# Side-chain changes in a minibinder against FlgN

The target was the FlgN protein from Eubacteriales.

Target sequence: MPGEDYITILSESLQKKNKILDAIRAANEEQKVLLADEMLGPDDFEKTLDKKAALIEELNCLDDGFQQIYEQVRPEIEQNMDKYAEQIRQMQELIREIVAKTMSAQAEEARNKQLIEKKFASVKKQIREVKSSQKAVNTYYQNMMKNAYLDSQFLDRKK

Starting binder sequence: DDDMDEEQKEKLEKLDEEADELEDEGGDEGNELKAMMLFWAAARKTEAKFKRDHRIAEIEAKLNTADGDDQEELEEELDKLLEEEDD

The predicted pose of the binder on its target:
Amino acid sequence: MPGEDYITILSESLQKKNKILDAIRAANEEQKVLLADEMLGPDDFEKTLDKKAALIEELNCLDDGFQQIYEQVRPEIEQNMDKYAEQIRQMQELIREIVAKTMSAQAEEARNKQLIEKKFASVKKQIREVKSSQKAVNTYYQNMMKNAYLDSQFLDRKK
Amino acid sequence: DDDMDEEQKEKLEKLDEEADELEDEGGDEGNELKAMMLFWAAARKTEAKFKRDHRIAEIEAKLNTADGDDQEELEEELDKLLEEEDD
């Protein structure tokens, strides 16, 4: 197979990854605005999380494809570096751009994570306290089932 | 970009320096491929951190409305992710 076709596919994959990172960063900014809004609706924020999850899945597919194609073409590149040097340099520029955008996206995610924790901290603590109580109740019911004459009288606590 | 923090800017500068050093080691064209793959490795490492932080944020937001067995599964995953973050 011609190495030029593989390298073109690799380069196009990097261009797509750059665009997906732009979309992720736009979603990060949308999340920042929503988290600053005192009237944040939970559905609006969840939609941004779903959008980012879909974009991340696209990244996963591109990363796997890039790695597979690169490993197939790497021996030909290494044996013919003068032939492919300009294309390698161009791809290095694309990957450096990807590094910068990924670092920006990670910093934005860390910032948004702190905002989420501030906004939902009391709810998270309350849920953990309920879970601890629910574990104790579940342990009680398990012990009752081992030692007890219960048939259908098992109490279930909603929370 | 302007949204990178100072630690990340320093990491990118170090990557640029490492790539320049590789390319300067006698002008070997194979060093250009090594420099490219240095950036690829850095991108994948940073992406893993980003994906982990995103999943943590997802779980924390979902715990706001979760109940029952969903809550327990999410908290177990959150605990695992937080352990990985410490590494």
């Amino acid at each position: 197979m011609p190495g030029e076709d593989y390298i073109t596919i690799l380069s196009e994959s990097l261009q797509k990854k750059n665009k997906i990172l732009d979309a992720i960063r736009a979603a990060n900014e949308e999340q920042k605005v929503l988290l600053a809004d005192e009237m944040l609706g939970p559905d609006d924020f969840e939609k941004t999380l779903d959008k980012k999850a879909a974009l991340i899945e696209e990244l996963n597919c591109l990363d796997d494809g890039f790695q597979q194609i690169y490993e197939q073409v790497r021996p030909e590149i290494e044996q013919n570096m003068d032939k492919y040097a300009e294309q390698i340099r161009q791809m290095q520029e694309l990957i450096r751009e990807i590094v910068a955008k990924t670092m920006s996206a990670q910093a934005e995610e860390a910032r948004n994570k702190q905002l989420i924790e501030k906004k939902f901290a009391s709810v998270k603590k309350q849920i953990r306290e309920v879970k601890s109580s629910q574990k104790a109740v579940n342990t009680y019911y398990q012990n009752m089932m081992k030692n007890a004459y219960l048939d259908s009288q098992f109490l279930d606590r909603k929370k | 970009d302007d949204d990178m923090d100072e630690e990340q800017k320093e990491k990118l500068e170090k990557l640029d320096e490492e790539a320049d050093e590789l390319e300067d080691e006698g002008g070997d064209e194979g060093n250009e491929l090594k420099a490219m793959m240095l950036f690829w490795a850095a991108a994948r490492k940073t992406e893993a951190k980003f994906k982990r932080d995103h999943r943590i944020a997802e779980i924390e937001a979902k715990l706001n409305t979760a109940d029952g067995d969903d809550q327990e599964e999410l908290e177990e995953e959150l605990d695992k992710l937080l352990e990985e973050e410490d590494d």

All structures and binding outcomes described here were computed by a predictive model rather than measured.

## Asp3Asn and Phe39Tyr

With Asp3Asn and Phe39Tyr, the binder outperformed the starting design in silico and became the current lead. In the binder's N-terminal loop, Asp3 had formed a salt bridge with target Arg25 but lay near the like charges of target Glu29 and Glu108. Neutral Asn3 hydrogen-bonded to Glu108 and, through its backbone, to target Ser104. In helix 2, Tyr39 kept the phenylalanine's contacts with target Gln92, Ile95, Arg96 and Val99. Relief of repulsion may explain the gain, although neither change was tested alone.

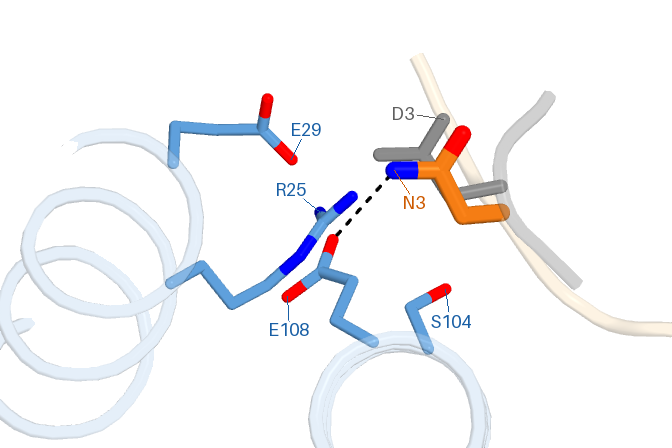
Asp3Asn, with the old side chain in gray, the new one in orange, and target Arg25, Glu29, Ser104 and Glu108 in blue. The close-ups each come from a single predicted structure, whose polar contacts are dashed; the description keeps to bonds found in a majority of the models.

## Asp1Ser and Asp16Phe

Combining Asp1Ser with Asp16Phe brought a large predicted loss. Ser1 lacked the backbone hydrogen bond that Asp1 had made to target Arg25, and binder Asn3 lost both its hydrogen bonds. In helix 1, Phe16 rested against target Val99, whereas Asp16 had paired with target Arg96. A hydrophobic contact may have been a poor exchange for that salt bridge, but the loosened loop could also have contributed.

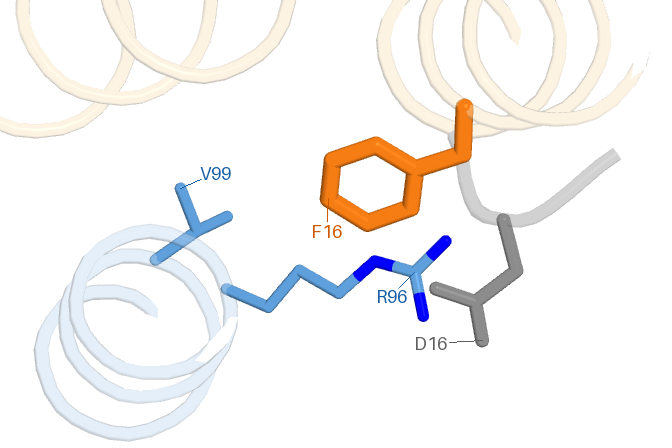
Asp16Phe beside target Arg96 and Val99.

## Phe50Leu and Gln71Glu

The design carrying Phe50Leu and Gln71Glu scored about level with the current lead and was not kept. In helix 2, the smaller Leu50 still met target Ala105, Gln106 and Glu109 but fell short of Ile24 and Ile56, which the ring had reached. In helix 3, Gln71 had only grazed target Ile127, while Glu71 formed a salt bridge with target Lys131. The changes may have offset each other, or both may have mattered little.

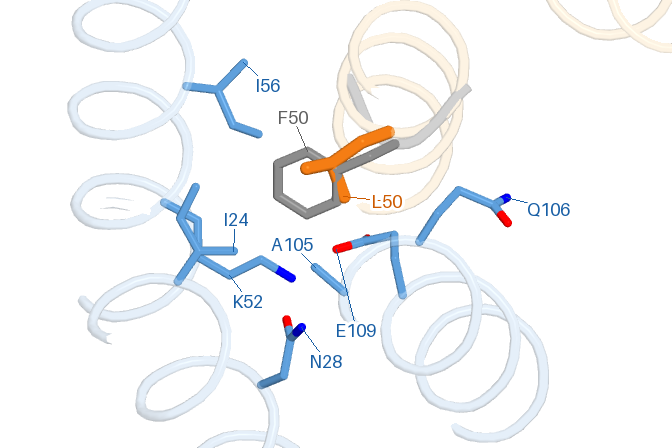
Phe50Leu among target Ile24, Ile56, Ala105, Gln106 and Glu109.

## Gln8Glu and Leu33Pro

Gln8Glu with Leu33Pro left the prediction essentially unchanged, so the current lead stood. In helix 1, Glu8 stayed against target Met103 but lost the glutamine's hydrogen bond to its backbone, which a carboxylate cannot donate. Leu33 had contacted target Tyr70, Ile77, Glu78 and Ile88, whereas Pro33 lay only against Met81. Proline usually disrupts helices, and its position near the start of helix 2 may have made it tolerable.

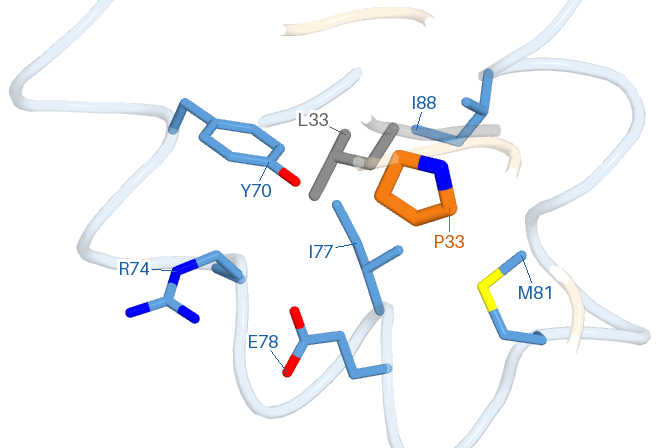
Leu33Pro with target Tyr70, Ile77, Glu78, Met81 and Ile88.

## Leu33Ile and Lys49Ile

Leu33Ile and Lys49Ile, both in helix 2, came out neither ahead nor behind in the prediction and were set aside. Ile33 retained target Ile77 and picked up Met81, giving up the leucine's other partners. Ile49 leaned on target Gln106 as the lysine had, suggesting that this contact needed no charge. Binder Phe50 drew away from target Ile24 and Ile56, again without an evident net cost.

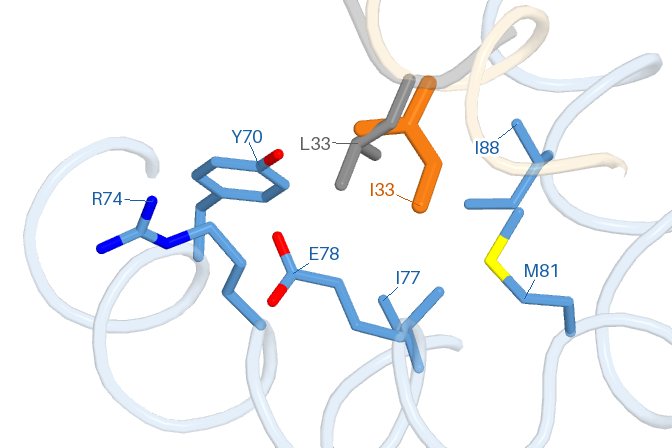
Leu33Ile facing target Tyr70, Ile77, Glu78, Met81 and Ile88.

## Met36Tyr and Glu60Gly

Together, Met36Tyr and Glu60Gly were predicted to destabilize the complex greatly. Met36 had nestled among target Tyr70, Ile88, Met91, Gln92 and Ile95; Tyr36 instead met target Ile98, and the whole binder shifted. Gly60 lost the glutamate's salt bridge to target Lys124 and only brushed Ile127. The rigid ring may not have fitted a site suited to flexible methionine, and glycine may have weakened helix 2, but their effects could not be separated.

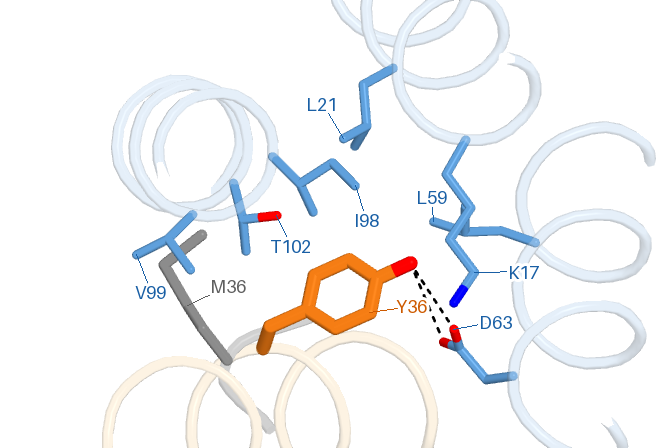
Met36Tyr, with the old binder overlaid on the new pose, near target Lys17, Leu21, Leu59, Asp63, Ile98, Val99 and Thr102.

## Asp28Gly and Glu58Arg

Asp28Gly plus Glu58Arg came out ahead in the prediction, and this design became the current lead. In helix 2, Glu58 had rested on target Leu49, close to the negative charge of Asp50. Arg58 formed a salt bridge with Asp50, hydrogen-bonded to the Leu49 backbone and contacted target Ala53. In the loop before that helix, Gly28 gave up only a marginal contact with target Met81. Turning repulsion into attraction was the likelier source of the gain, though added loop flexibility could not be excluded.

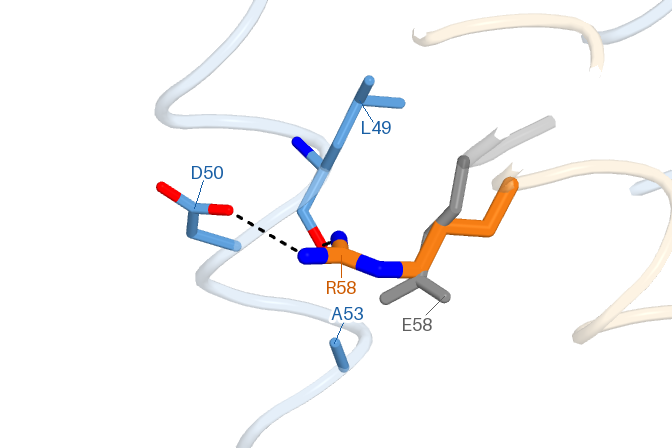
Glu58Arg next to target Leu49, Asp50 and Ala53.

## Leu12Phe and Glu47Lys

The design with Leu12Phe and Glu47Lys scored below the current lead. In helix 1, Phe12 extended the leucine's contact with target Arg96 to Val99, Ala100 and Met103. In helix 2, Lys47 traded the glutamate's salt bridge with target Lys17 for one with Asp63, also touching target Leu59 and hydrogen-bonding to Asn60. Meanwhile, binder Lys51 lost its bond to Asn60, and binder Asn3 its bond to target Arg111. The new contacts may have been worth less than those they replaced.

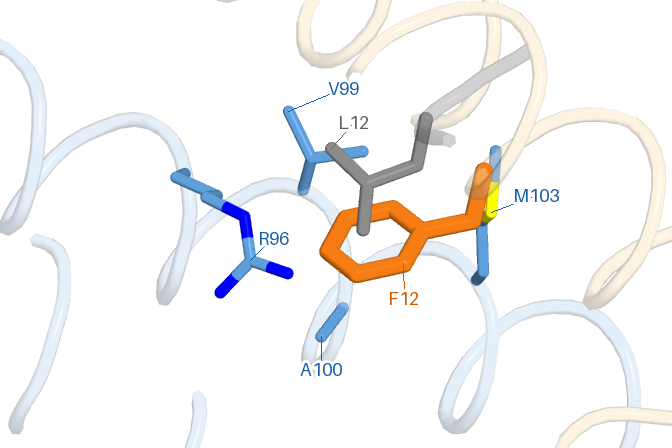
Leu12Phe against target Arg96, Val99, Ala100 and Met103.

## Asn3Tyr and Met36Thr

Asn3Tyr and Met36Thr roughly matched the current lead in silico and were not carried forward. Tyr3 lost the asparagine's hydrogen bonds to target Glu108 and Arg111 but lay across both residues and Ala107, with its backbone bonded to target Ser104. Thr36 gave up the methionine's hydrophobic cluster and hydrogen-bonded to target Gln92. Position 36 thus seemed to accept a smaller residue more readily than a bulkier one, unless Tyr3 masked a cost.

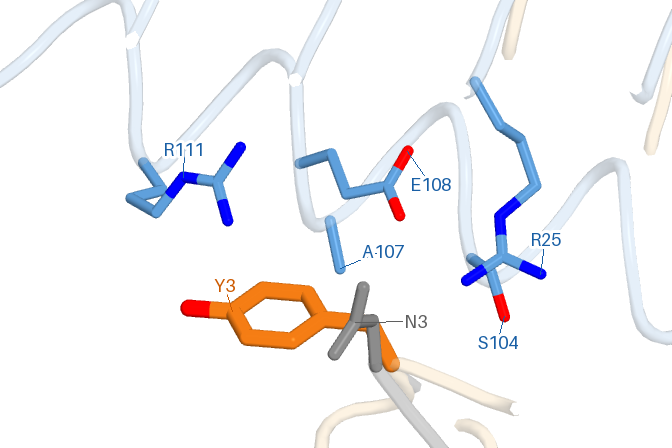
Asn3Tyr with target Arg25, Ser104, Ala107, Glu108 and Arg111.

## Leu12Gln and Ala61Ile

Pairing Leu12Gln with Ala61Ile produced a predicted loss. Polar Gln12 only skimmed target Arg96, on which the leucine had rested. Late in helix 2, Ile61 kept the alanine's contacts with target Phe45 and Leu49 and added Ile116 and Phe120, while binder His54 lost a hydrogen bond to target Glu109 and binder Ala57 left that residue. Weaker packing at position 12, or extra bulk displacing helix 2, could have been responsible.

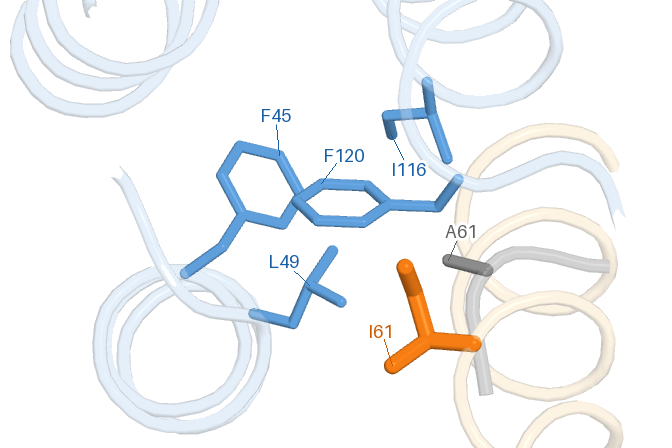
Ala61Ile, with the old binder overlaid on the new pose, among target Phe45, Leu49, Ile116 and Phe120.

## Leu15Asp and Asn64Asp

With Leu15Asp and Asn64Asp, the binder fell far behind in the prediction. In helix 1, Leu15 had scarcely reached target Val99, and Asp15 made no lasting target contact. In helix 2, Asn64 had lain against target Phe120, whereas Asp64 merely grazed Ile127. A carboxylate is a poor partner for an aromatic face, and replacing leucine with a charge may have disturbed the binder's own fold. Either effect could have dominated.

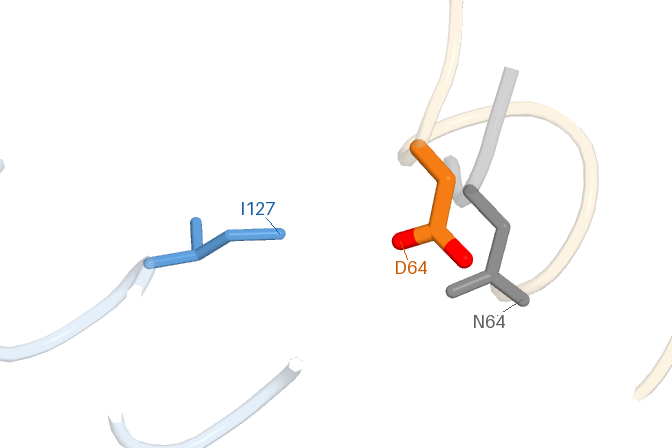
Asn64Asp near target Ile127, with the old binder overlaid on the new pose.

## Asp1His and Met37Asn

Asp1His and Met37Asn gave no clear predicted gain or loss, leaving the current lead in place. His1 made a backbone hydrogen bond to target Arg25, which Asp1 hardly contacted in that lead. In helix 2, Asn37 replaced the methionine's packing against target Tyr70 with a hydrogen bond. Tyrosine offers both a ring and a hydroxyl, which may explain why either partner served.

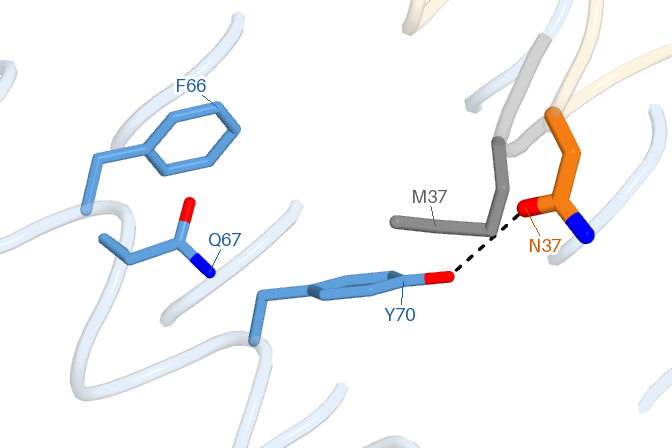
Met37Asn beside target Phe66, Gln67 and Tyr70.

## Leu12Phe and Lys34Glu

The combination of Leu12Phe and Lys34Glu underperformed in silico. Phe12 again spread from target Arg96 onto Val99, Ala100 and Met103, while neither residue at position 34 in helix 2 engaged the target steadily. Farther along, binder His54 and Arg58 lost hydrogen bonds to target Glu109 and Leu49, respectively. This second loss involving Phe12 suggested that the ring altered how the binder sat, although the charge reversal could have acted within the binder.

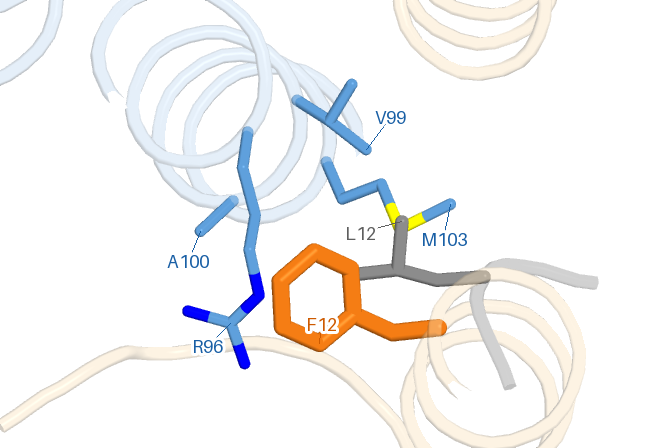
Leu12Phe alongside target Arg96, Val99, Ala100 and Met103.

## Arg58Lys and Glu60Arg

Arg58Lys with Glu60Arg was predicted to destabilize the complex. Lys58 touched target Leu49 but reproduced neither the arginine's salt bridge to Asp50 nor its hydrogen bond to the target backbone. Glu60 had paired with target Lys113 while lying near the like-charged Glu117, and Arg60 paired with Glu117 instead. Because that exchange looked benign, the loss more plausibly reflected the missing reach and hydrogen-bonding capacity of Arg58, though neither change was isolated.

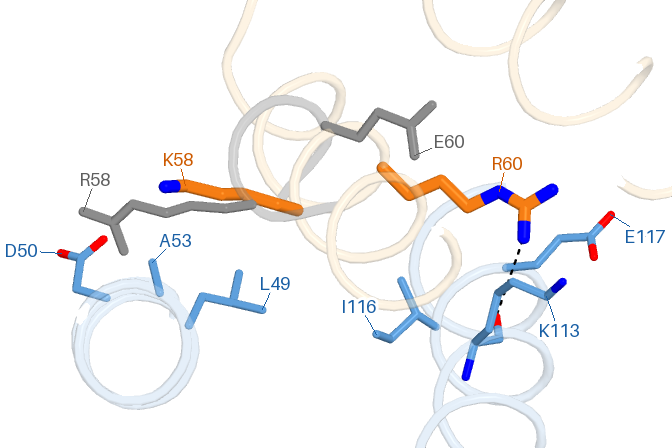
Arg58Lys and Glu60Arg with target Leu49, Asp50, Ala53, Lys113, Ile116 and Glu117.

## Leu33Phe and Arg44Phe

Leu33Phe and Arg44Phe scored on a par with the current lead and were not adopted. Phe33 kept target Ile77, Glu78 and Met81 and added Arg74, but lost Tyr70 and Ile88. At position 44, also in helix 2, neither arginine nor phenylalanine held a consistent target contact. As with proline and isoleucine, the surface facing position 33 appeared to accommodate a different nonpolar shape.

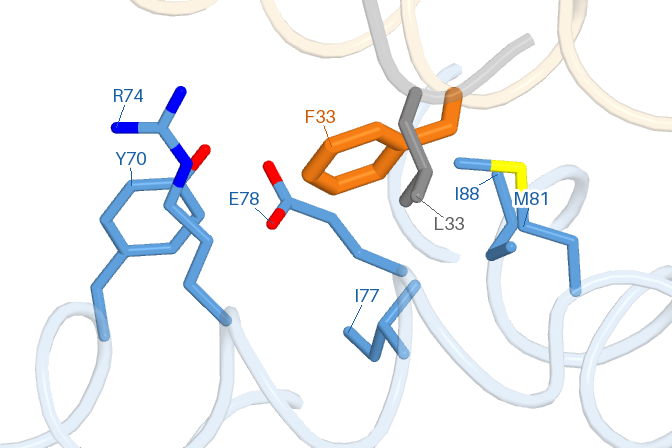
Leu33Phe among target Tyr70, Arg74, Ile77, Glu78, Met81 and Ile88.

## Asp3Asn, Asp28Gly, Phe39Tyr and Glu58Arg combined

The best design overall carried these four changes and outperformed the starting binder in silico, with a confidently predicted interface.

Final binder sequence: DDNMDEEQKEKLEKLDEEADELEDEGGGEGNELKAMMLYWAAARKTEAKFKRDHRIARIEAKLNTADGDDQEELEEELDKLLEEEDD

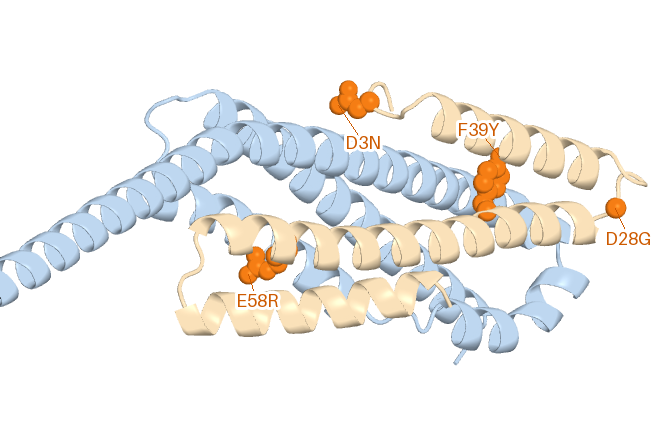
The final complex, with the target in pale blue, the binder in pale orange and the side chains that differ from the start as orange spheres.

## What the predictions favored

Binder helix 2 carried most of the modelled interface. Its large hydrophobic and aromatic residues Leu33, Met36, Tyr39 and Trp40 covered the target surface around Phe66, Tyr70, Ile88 and Ile95. Binder Phe50 and His54 met target Ile56, and binder Glu47 paired with target Lys17. From helix 1, Leu12 and Asp16 held target Arg96.

Since changes came in pairs, preferences at single positions remained inferences. The predictions chiefly favored removing acidic side chains that faced target acids, with a neutral residue at binder position 3 beside target Glu108 and arginine, in preference to lysine, at position 58 beside target Asp50. They also supported keeping binder Leu12, Leu15, Asp16 and Glu60, a small residue at 61 and an uncharged one at 64. Position 33 tolerated varied nonpolar side chains, while 36 accepted threonine, 37 asparagine and 50 leucine.

The pairs most worth avoiding were Asp1Ser with Asp16Phe, Met36Tyr with Glu60Gly, and Leu15Asp with Asn64Asp. Designs with larger hydrophobic residues at binder positions 12 or 61 also fell behind despite broader local contact, so the predictions favored matching this target's charges over adding bulk.